The target is an MmcQ/YjbR family DNA-binding protein from Tessaracoccus.

Target sequence: MPHAFDPHHPTLVRVRQLALALPGAAEKLVVGHPAFYTRKVFAYFGMSYKTGDTWTHNPVSVSVLLPDDERLALLEEARCFVPGYIGPAGFVGVLLDDATDWEEIGELLEESFRLTAGARLVAALDGRHRSS

Starting antibody Fv, numbered sequentially along each chain: VH: DVQLQESGPSLVKPSQTLSLTCSVTGDSDEDGFWSWIRKFPGNRLEYMGYVFRAGHTYYNPSLKSRISITRDTSKNQYYLDLNSVTTEDTATYYCANIDNFYWGQGTLVTVSA VL: DIVLTQSPATLSVTPGNSVSLSCRASQSVGSFLHWYQQKSHESPRLLIKYASTLASGIPSRFSGSGSGTDFTLSINSVETEDFGMYFCQQSFAPQVTFGGGTKLEIK

Predicted starting complex, target first:
Amino acid sequence: MPHAFDPHHPTLVRVRQLALALPGAAEKLVVGHPAFYTRKVFAYFGMSYKTGDTWTHNPVSVSVLLPDDERLALLEEARCFVPGYIGPAGFVGVLLDDATDWEEIGELLEESFRLTAGARLVAALDGRHRSS
Amino acid sequence: DVQLQESGPSLVKPSQTLSLTCSVTGDSDEDGFWSWIRKFPGNRLEYMGYVFRAGHTYYNPSLKSRISITRDTSKNQYYLDLNSVTTEDTATYYCANIDNFYWGQGTLVTVSA
Amino acid sequence: DIVLTQSPATLSVTPGNSVSLSCRASQSVGSFLHWYQQKSHESPRLLIKYASTLASGIPSRFSGSGSGTDFTLSINSVETEDFGMYFCQQSFAPQVTFGGGTKLEIK
């Protein structure tokens, strides 16, 4: 079946591994894009974005929910963007490439998870950190 | 199984506010783009906008000063308010979740004196 | 906004014959193009999602093709229940748009 994105893109596989490692996380499509969720989506892959009048289609990227001050700080960086559909809700997109700091991406995914997953799942994540 | 049902008046006078309710059953999706769409006489469809989660909206620029879409998650309902209507707002109004392809049955709203 | 132009505006066909309906986008929408059927006094019925994926419960005589700017809905061996309006819709941009429609009439 044709896809709107490359389902085997190596960067998507890496984001999926990190996102699905979080307690209770699952994957679905939202407006044709991979999304990682518990009760709510905490990460989207490849969301389109607009710069001026130009749309960028399916960038290699991850979008996460962050507190406004952290989101606004990240939006000062050239690799970050306001994703379509979800940007007004507080998501920020991060372009991914060979220079990507994957520890940072894991931290962003975890922070977004903490904002969305609810106390039970956050407690489960905290238990995993203590037992490691 | 998800079902959407529009409710509200079928007749509204010019300059009034058109207010509609969409009741959603079988779905508590926090991540849906809960939308309003209308079909004019002559079969033209217009996407009006959505509400995402508890208050994040997108509105069609042609409507942006007149439209409000809101959601009450405790009732699993979302709402359309369209201010200052004219006869050009006569249409069949649909609630929809177009990322999952759910549509209500539609409700005809006539704007006339 | 992304404009979707559908052609022809009206298509008359004898049941049993095959037809193709066109949707052209003013800029590329990738595969984010969907097709609906709408009969009088009914809500739109999804036929094809993401350019070519047949929706659940839709007869296999319906098919979709294309990507980018040019898309086709095909109906093989039209049946009398197929008459009505056909719309394309793009979801590439949050500014969702619909085509103007093609009316399929039974000759």
């Amino acid at each position: 079946m044709p896809h709107a994105f490359d389902p085997h893109h190596p960067t998507l596989v890496r984001v999926r591994q990190l996102a699905l490692a979080l307690p209770g996380a699952a994957e679905k499509l939202v407006v044709g894009h991979p999304a990682f969720y518990t009760r709510k989506v905490f990460a989207y892959f490849g969301m389109s974005y607009k710069t001026g009048d130009t749309w960028t289609h399916n960038p290699v990227s991850v979008s996460v929910l962050l507190p406004d001050d952290e989101r606004l700080a990240l939006l000062e960086e050239a690799r970050c963007f306001v994703p379509g559909y979800i940007g007004p809700a507080g998501f920020v997109g991060v372009l991914l490439d060979d220079a990507t700091d994957w520890e940072e991406i894991g931290e962003l995914l975890e922070e977004s998870f903490r904002l969305t997953a609810g106390a039970r799942l956050v407690a489960a994540l905290d238990g995993r950190h203590r037992s490691s | 199984d998800v079902q959407l049902q529009e409710s509200g008046p079928s007749l509204v006078k010019p300059s009034q506010t058109l207010s509609l309710t969409c009741s959603v059953t079988g779905d508590s999706d926090e991540d849906g783009f809960w939308s309003w769409i209308r079909k004019f006489p002559g079969n033209r469809l217009e996407y009006m906008g959505y509400v995402f989660r508890a208050g994040h909206t997108y509105y069609n620029p042609s409507l942006k000063s007149r439209i409000s879409i809101t959601r009450d998650t405790s009732k699993n309902q979302y709402y359309l308010d369209l201010n200052s209507v004219t006869t050009e707002d006569t249409a069949t109004y649909y609630c929809a979740n177009i990322d999952n392809f759910y549509w209500g049955q539609g409700t005809l709203v006539t704007v006339s004196a | 906004d992304i404009v979707l132009t559908q052609s022809p505006a009206t298509l008359s066909v004898t049941p049993g014959n095959s037809v193709s309906l066109s949707c052209r986008a003013s800029q590329s929408v990738g595969s984010f193009l969907h097709w609906y059927q709408q009969k009088s006094h009914e809500s739109p019925r999804l036929l094809i999602k993401y350019a070519s994926t047949l929706a659940s419960g839709i007869p296999s005589r319906f098919s979709g093709s294309g990507s980018g700017t040019d898309f086709t809905l095909s109906i093989n061996s039209v049946e009398t229940e197929d008459f009505g309006m056909y719309f394309c819709q793009q979801s590439f941009a949050p500014q969702v748009t619909f085509g103007g429609g093609t009316k399929l009439e039974i000759k």

All structures and outcomes here are computed predictions, not laboratory measurements.

Round 1 tries VH D31S in CDR-H1. Asp31 forms a salt bridge with the target's Lys28, rests against Lys40 and Val41, and hydrogen-bonds to the Val41 backbone. Relative to the starting design, predicted affinity is sharply lowered. The variant cannot be placed reliably on the target. Serine is shorter and uncharged, so the likely cause is the loss of a carboxylate positioned to pair with Lys28.

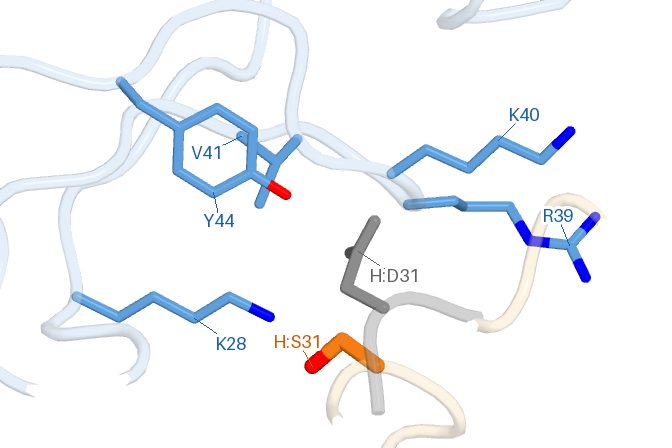
VH D31S laid onto the earlier pose near target Lys28, Lys40 and Val41, with the old side chain gray, the new one orange and target residues blue. These views use one predicted model apiece and draw its polar contacts as dashes; the text goes by what most predictions agree on, which may be fewer bonds.

Round 2 tests VL F32W in CDR-L1, where Phe32 lies against the target's Ala4, Gly32, His33 and His57. Under this substitution, the interface is predicted to become much weaker. No dependable binding geometry emerges. Tryptophan is also aromatic, but its larger indole may not fit a space that accommodates a phenyl ring.

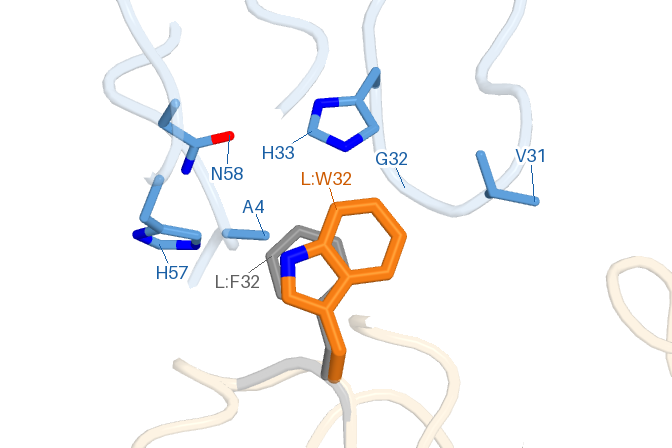
VL F32W overlaid on the earlier pose, with target Ala4, Gly32, His33 and His57.

Round 3 makes VH D29G in CDR-H1. Asp29 joins VH Asp31 in pairing with the target's Lys28. With glycine present, the binder's hold is expected to loosen greatly, and its position on the target becomes uncertain. Glycine removes the charge and makes the loop more flexible, and either could be responsible. One aspartate beside Lys28 seems insufficient.

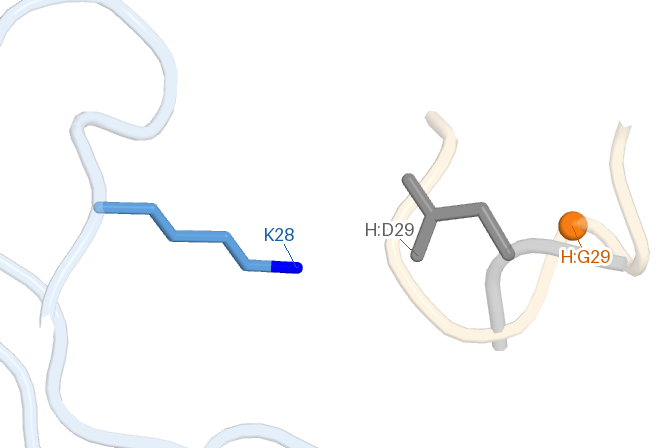
VH D29G overlaid on the earlier pose, with target Lys28.

Round 4 turns to VL Y50T in CDR-L2. Tyr50 covers the target's Gly32 and hydrogen-bonds to its backbone. Here, predicted binding gets far worse, with no convincing placement of the variant. Glycine leaves its backbone exposed for a flat ring to lie against, and threonine, despite having a hydroxyl, probably lacks the reach and surface to do so.

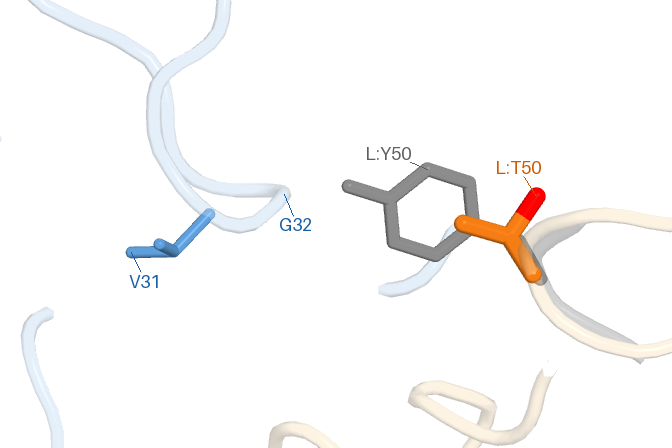
VL Y50T overlaid on the earlier pose, with target Val31 and Gly32.

Round 5 introduces VH G32A in CDR-H1, at a residue with no lasting contact with the target. The result is a predicted improvement on the starting design. Alanine makes no lasting contact either, so the contacts do not explain the gain. It may restrict the backbone and steady the loop carrying VH Asp29 and Asp31. The substitution is kept in the best design so far.

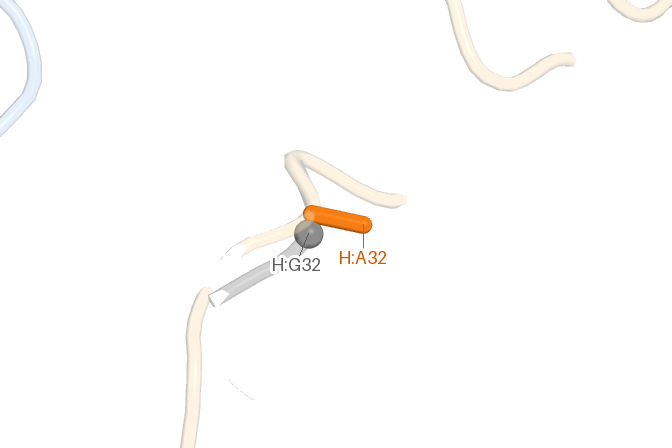
VH G32A, with no target residue close enough to be drawn.

Round 6 examines VH H56A in CDR-H2. His56 sits against Pro88 and Ala89 in a target helix and hydrogen-bonds to the Pro88 backbone. The prediction suggests better binding than with the best design so far. Ala56 loses the hydrogen bond but still touches both residues. A methyl group may suit this small nonpolar patch better than a polar ring that must shed water to bind. VH H56A is carried forward alongside G32A.

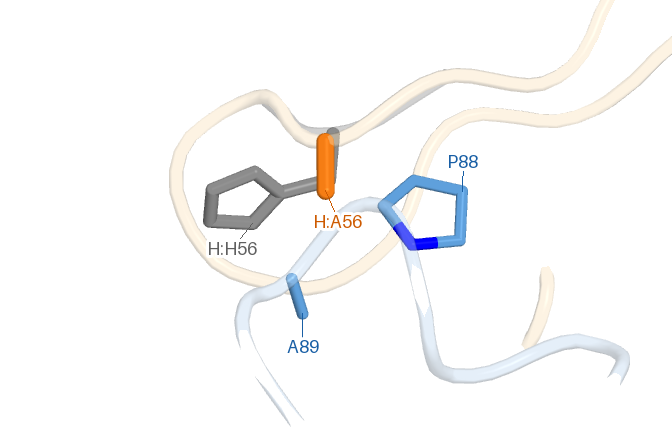
VH H56A, with target Pro88 and Ala89.

In round 7, consider VH T57S in CDR-H2, where Thr57 only grazes the target's Pro88. Relative to the best design so far, predicted affinity is neither appreciably raised nor lowered. Serine grazes Pro88 too, and elsewhere VH Phe33 picks up a contact with the target's Val30. The threonine methyl appears to matter little at this edge of the interface. The substitution is not adopted.

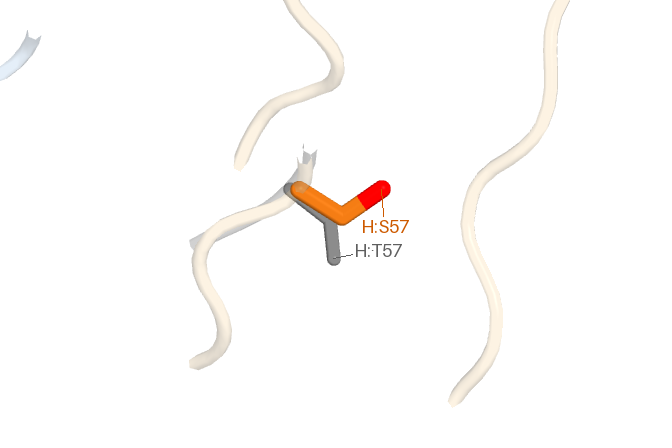
VH T57S, with no target residue near enough to be shown.

Round 8 tries VH E30T in CDR-H1. Glu30 makes only light contact with the target's Lys40. Under this substitution, the modelled interface becomes weaker. Thr30 gains a hydrogen bond to the backbone of the target's Arg39, but VH Asp31 no longer packs against Lys28, and VL Phe92 loses its contact with Ser48. The new bond probably fails to repay those losses and the removal of a negative charge near basic residues. Glu30 stays.

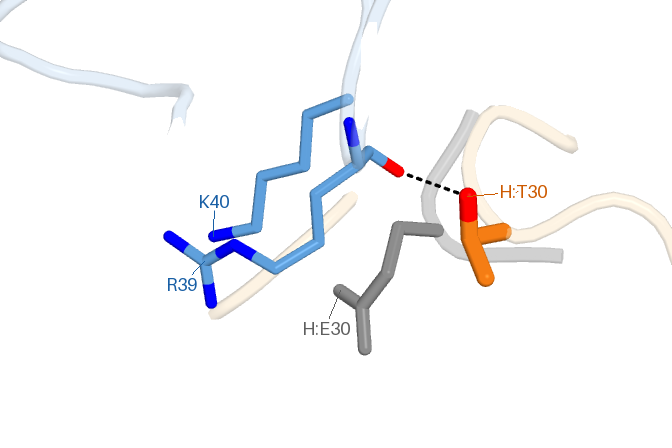
VH E30T, with target Arg39 and Lys40.

Round 9 tests VH D31E. In the best design so far, Asp31 touches the target's Lys28, Lys40 and Val41, with a salt bridge to Lys28 and a hydrogen bond to the Val41 backbone. With glutamate in place, the binder's hold is predicted to loosen. Glu31 preserves the interactions with Lys40 and Val41 but loses Lys28 altogether. The extra methylene likely carries the charge out of position. Together with the serine variant, this suggests that both charge and length matter, and Asp31 is retained.

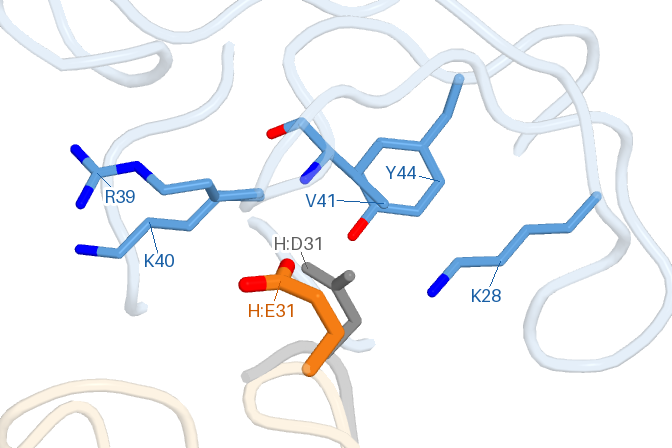
VH D31E, with target Lys28, Lys40 and Val41.

Round 10 makes VL Y50S, replacing the tyrosine that lies on the target's Gly32 and bonds to its backbone. In this case, computed binding gets much worse than with the best design so far. Ser50 touches the target's Pro2 and loses Gly32. The packing of VH Asp31 against Lys28 and of VL Phe92 against Ser48 also disappears. As with threonine, a short hydroxyl side chain seems unable to stand in for the long aromatic one, so Tyr50 remains.

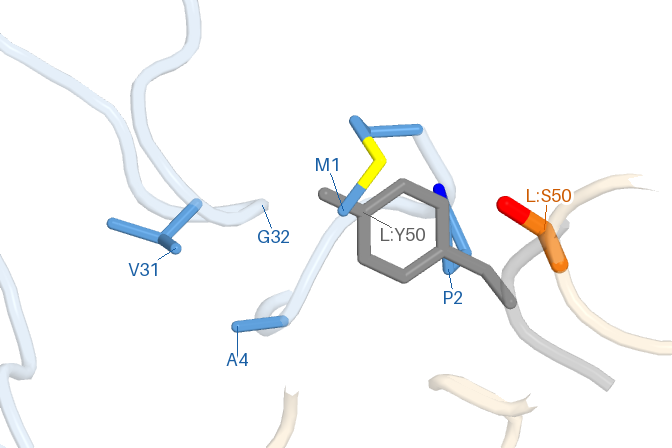
VL Y50S, with target Pro2, Val31 and Gly32.

Round 11 introduces VL S31R in CDR-L1, where Ser31 brushes the target's Ala4 and His57. The predicted result is essentially no change from the best design so far. Arg31 settles against Ala4 but forms no salt bridge. The position probably has room for a long side chain while offering its charge no partner. The substitution is left behind.

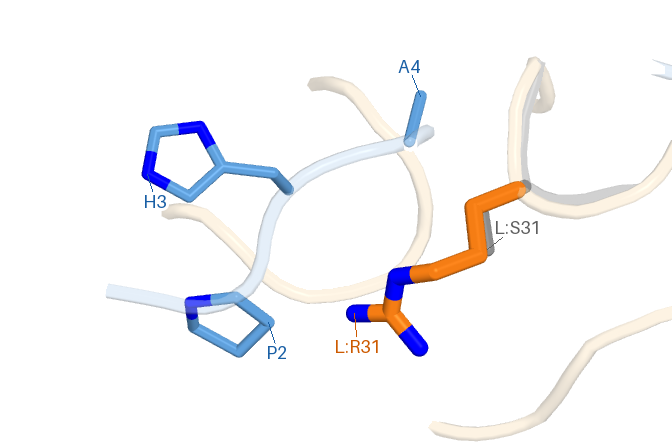
VL S31R, with target Pro2, His3 and Ala4.

Round 12 examines VH D99Y in CDR-H3. Asp99 lies against the target's Val30 and Val31 and hydrogen-bonds to the Val31 backbone. The prediction points to far poorer binding. Tyr99 touches Val31 and Tyr85, but the hydrogen bond and the Val30 contact are gone. VH Asp31 also stops packing against Lys28, and VL Phe32 loses the target's Gly32 and His33. Although valines might seem to invite a ring, its bulk probably displaces this stretch of the target. Asp99 is kept.

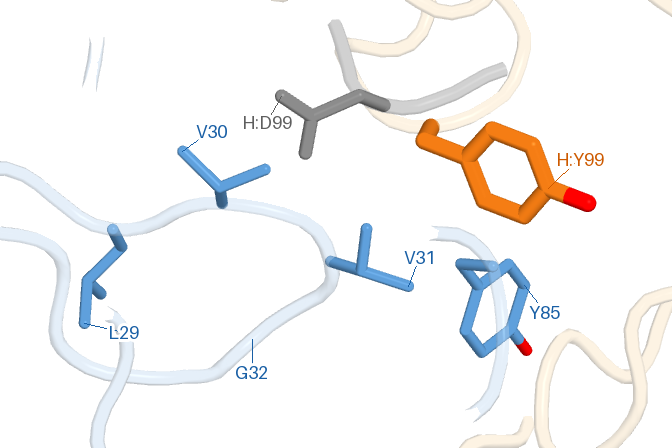
VH D99Y, with target Val30, Val31, Gly32 and Tyr85.

For round 13, consider VH F52D in CDR-H2. Phe52 rests on the target's Ile86 and Ala89. Against the best design so far, predicted affinity is greatly lowered, and the variant finds no well-defined position. Aspartate removes the ring and brings a charge to a hydrophobic surface, where giving up its surrounding water is likely to be costly. Phe52 stays.

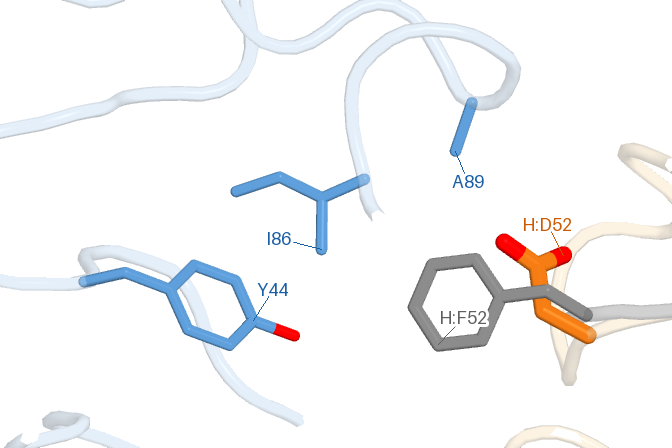
VH F52D overlaid on the earlier pose, with target Tyr44, Ile86 and Ala89.

Round 14 tries VL T53I in CDR-L2, where Thr53 has no persistent contact with the target. Under this substitution, the interface is predicted to be about as strong as before. Ile53 reaches Met1 and Pro2 at the target's N-terminus. Chain ends are often mobile, which may be why the added nonpolar contact earns so little. The best design so far keeps threonine.

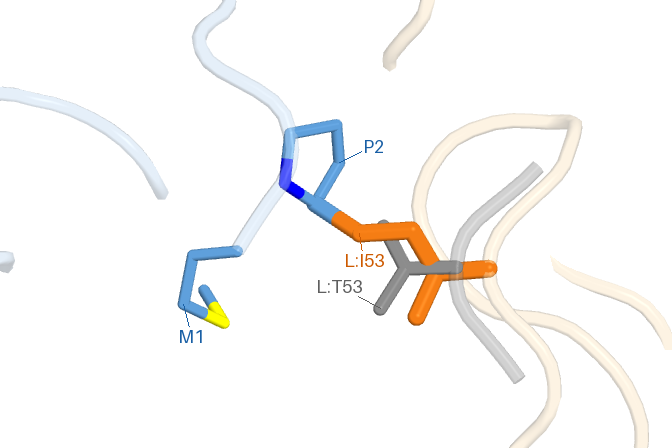
VL T53I, with target Met1 and Pro2.

Round 15 tests VH Y50E in CDR-H2. This tyrosine leans on the target's Tyr85 and hydrogen-bonds to its backbone. With glutamate present, the binder's hold is expected to loosen drastically. The complex can no longer be modelled with confidence. Glutamate offers no aromatic face and cannot ordinarily donate a hydrogen bond, and its charge probably sits poorly beside Tyr85. The substitution is dropped.

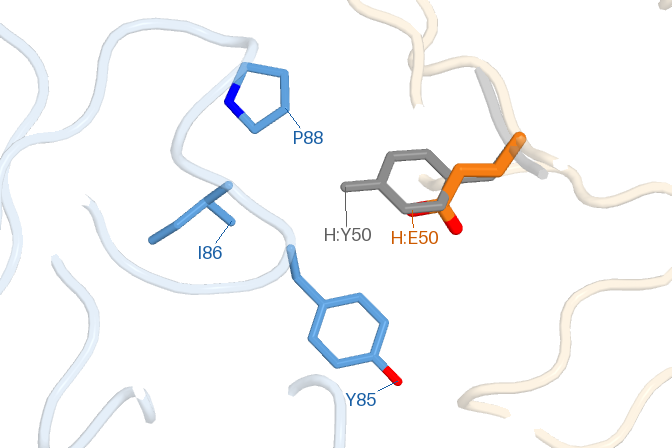
VH Y50E overlaid on the earlier pose, with target Tyr85, Ile86 and Pro88.

Round 16 makes VL F92L in CDR-L3, where Phe92 touches the target's Ser48, Trp55 and His57. Here, predicted binding gets better than with the best design so far. Leu92 keeps those contacts, and its backbone gains a hydrogen bond to Ser48. VL Ile2 now meets Trp55, and VL Gln27 hydrogen-bonds to the backbones of the target's Asp53 and Trp55, although VL Phe32 loses the target's Gly32. The smaller hydrophobic side chain may let the Trp55 strand settle closer to VL. The substitution is kept.

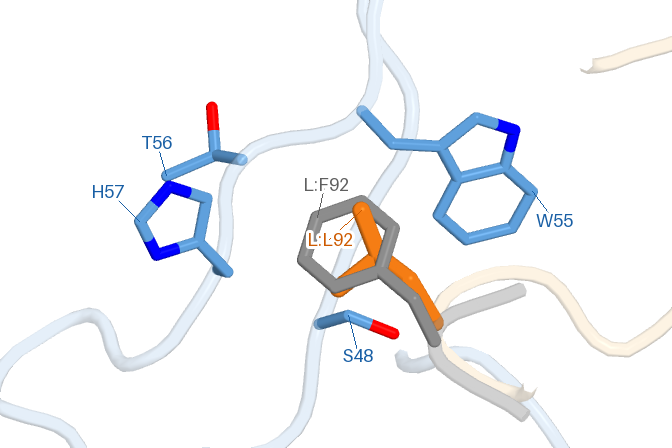
VL F92L, with target Ser48, Trp55, Thr56 and His57.

The best design overall combines VH G32A, VH H56A and VL F92L, and is predicted to bind far better than the starting design, with a confidently modelled interface.

Final sequence: VH: DVQLQESGPSLVKPSQTLSLTCSVTGDSDEDAFWSWIRKFPGNRLEYMGYVFRAGATYYNPSLKSRISITRDTSKNQYYLDLNSVTTEDTATYYCANIDNFYWGQGTLVTVSA VL: DIVLTQSPATLSVTPGNSVSLSCRASQSVGSFLHWYQQKSHESPRLLIKYASTLASGIPSRFSGSGSGTDFTLSINSVETEDFGMYFCQQSLAPQVTFGGGTKLEIK

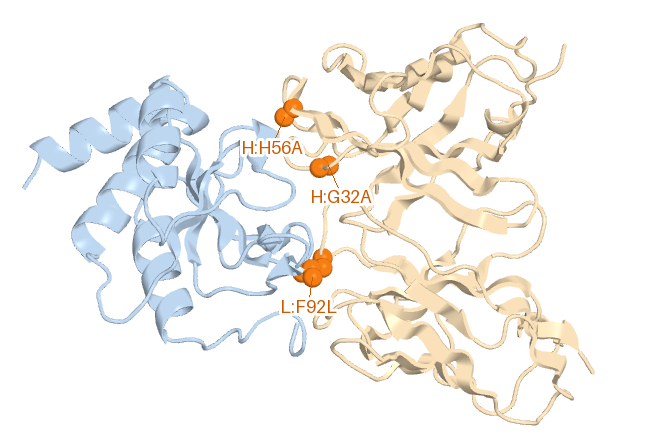
The whole final complex, with the target pale blue, the binder pale orange and the side chains that differ from the start as orange spheres.

Against this target, the predictions favor an acidic CDR-H1 facing Lys28 and Lys40, with aspartates at VH 29 and 31 and glutamate at VH 30. They favor aromatic side chains at VH 50 and 52 for the target's Tyr85, Ile86 and Ala89. Along the target's stretch from Val30 to His33, they prefer a compact hydrogen-bonding aspartate at VH 99, tyrosine at VL 50 and phenylalanine at VL 32. VH Phe33, VH Arg53 and VL Ser91, Ala93 and Pro94 also contact the target in both the starting and final models, though their side chains remain untested.

The predicted gains come from modest changes in size: alanine within CDR-H1 at VH 32, alanine against the target's Pro88 and Ala89 at VH 56, and leuc​ine beside its Trp55 at VL 92. The substitutions tried at VH 57, VL 31 and VL 53 make little difference. The predictions argue against removing or lengthening the acids that pair with Lys28, placing charge on the patch around Tyr85 and Ile86, shortening VL Tyr50, or adding bulk at VH 99 or VL 32.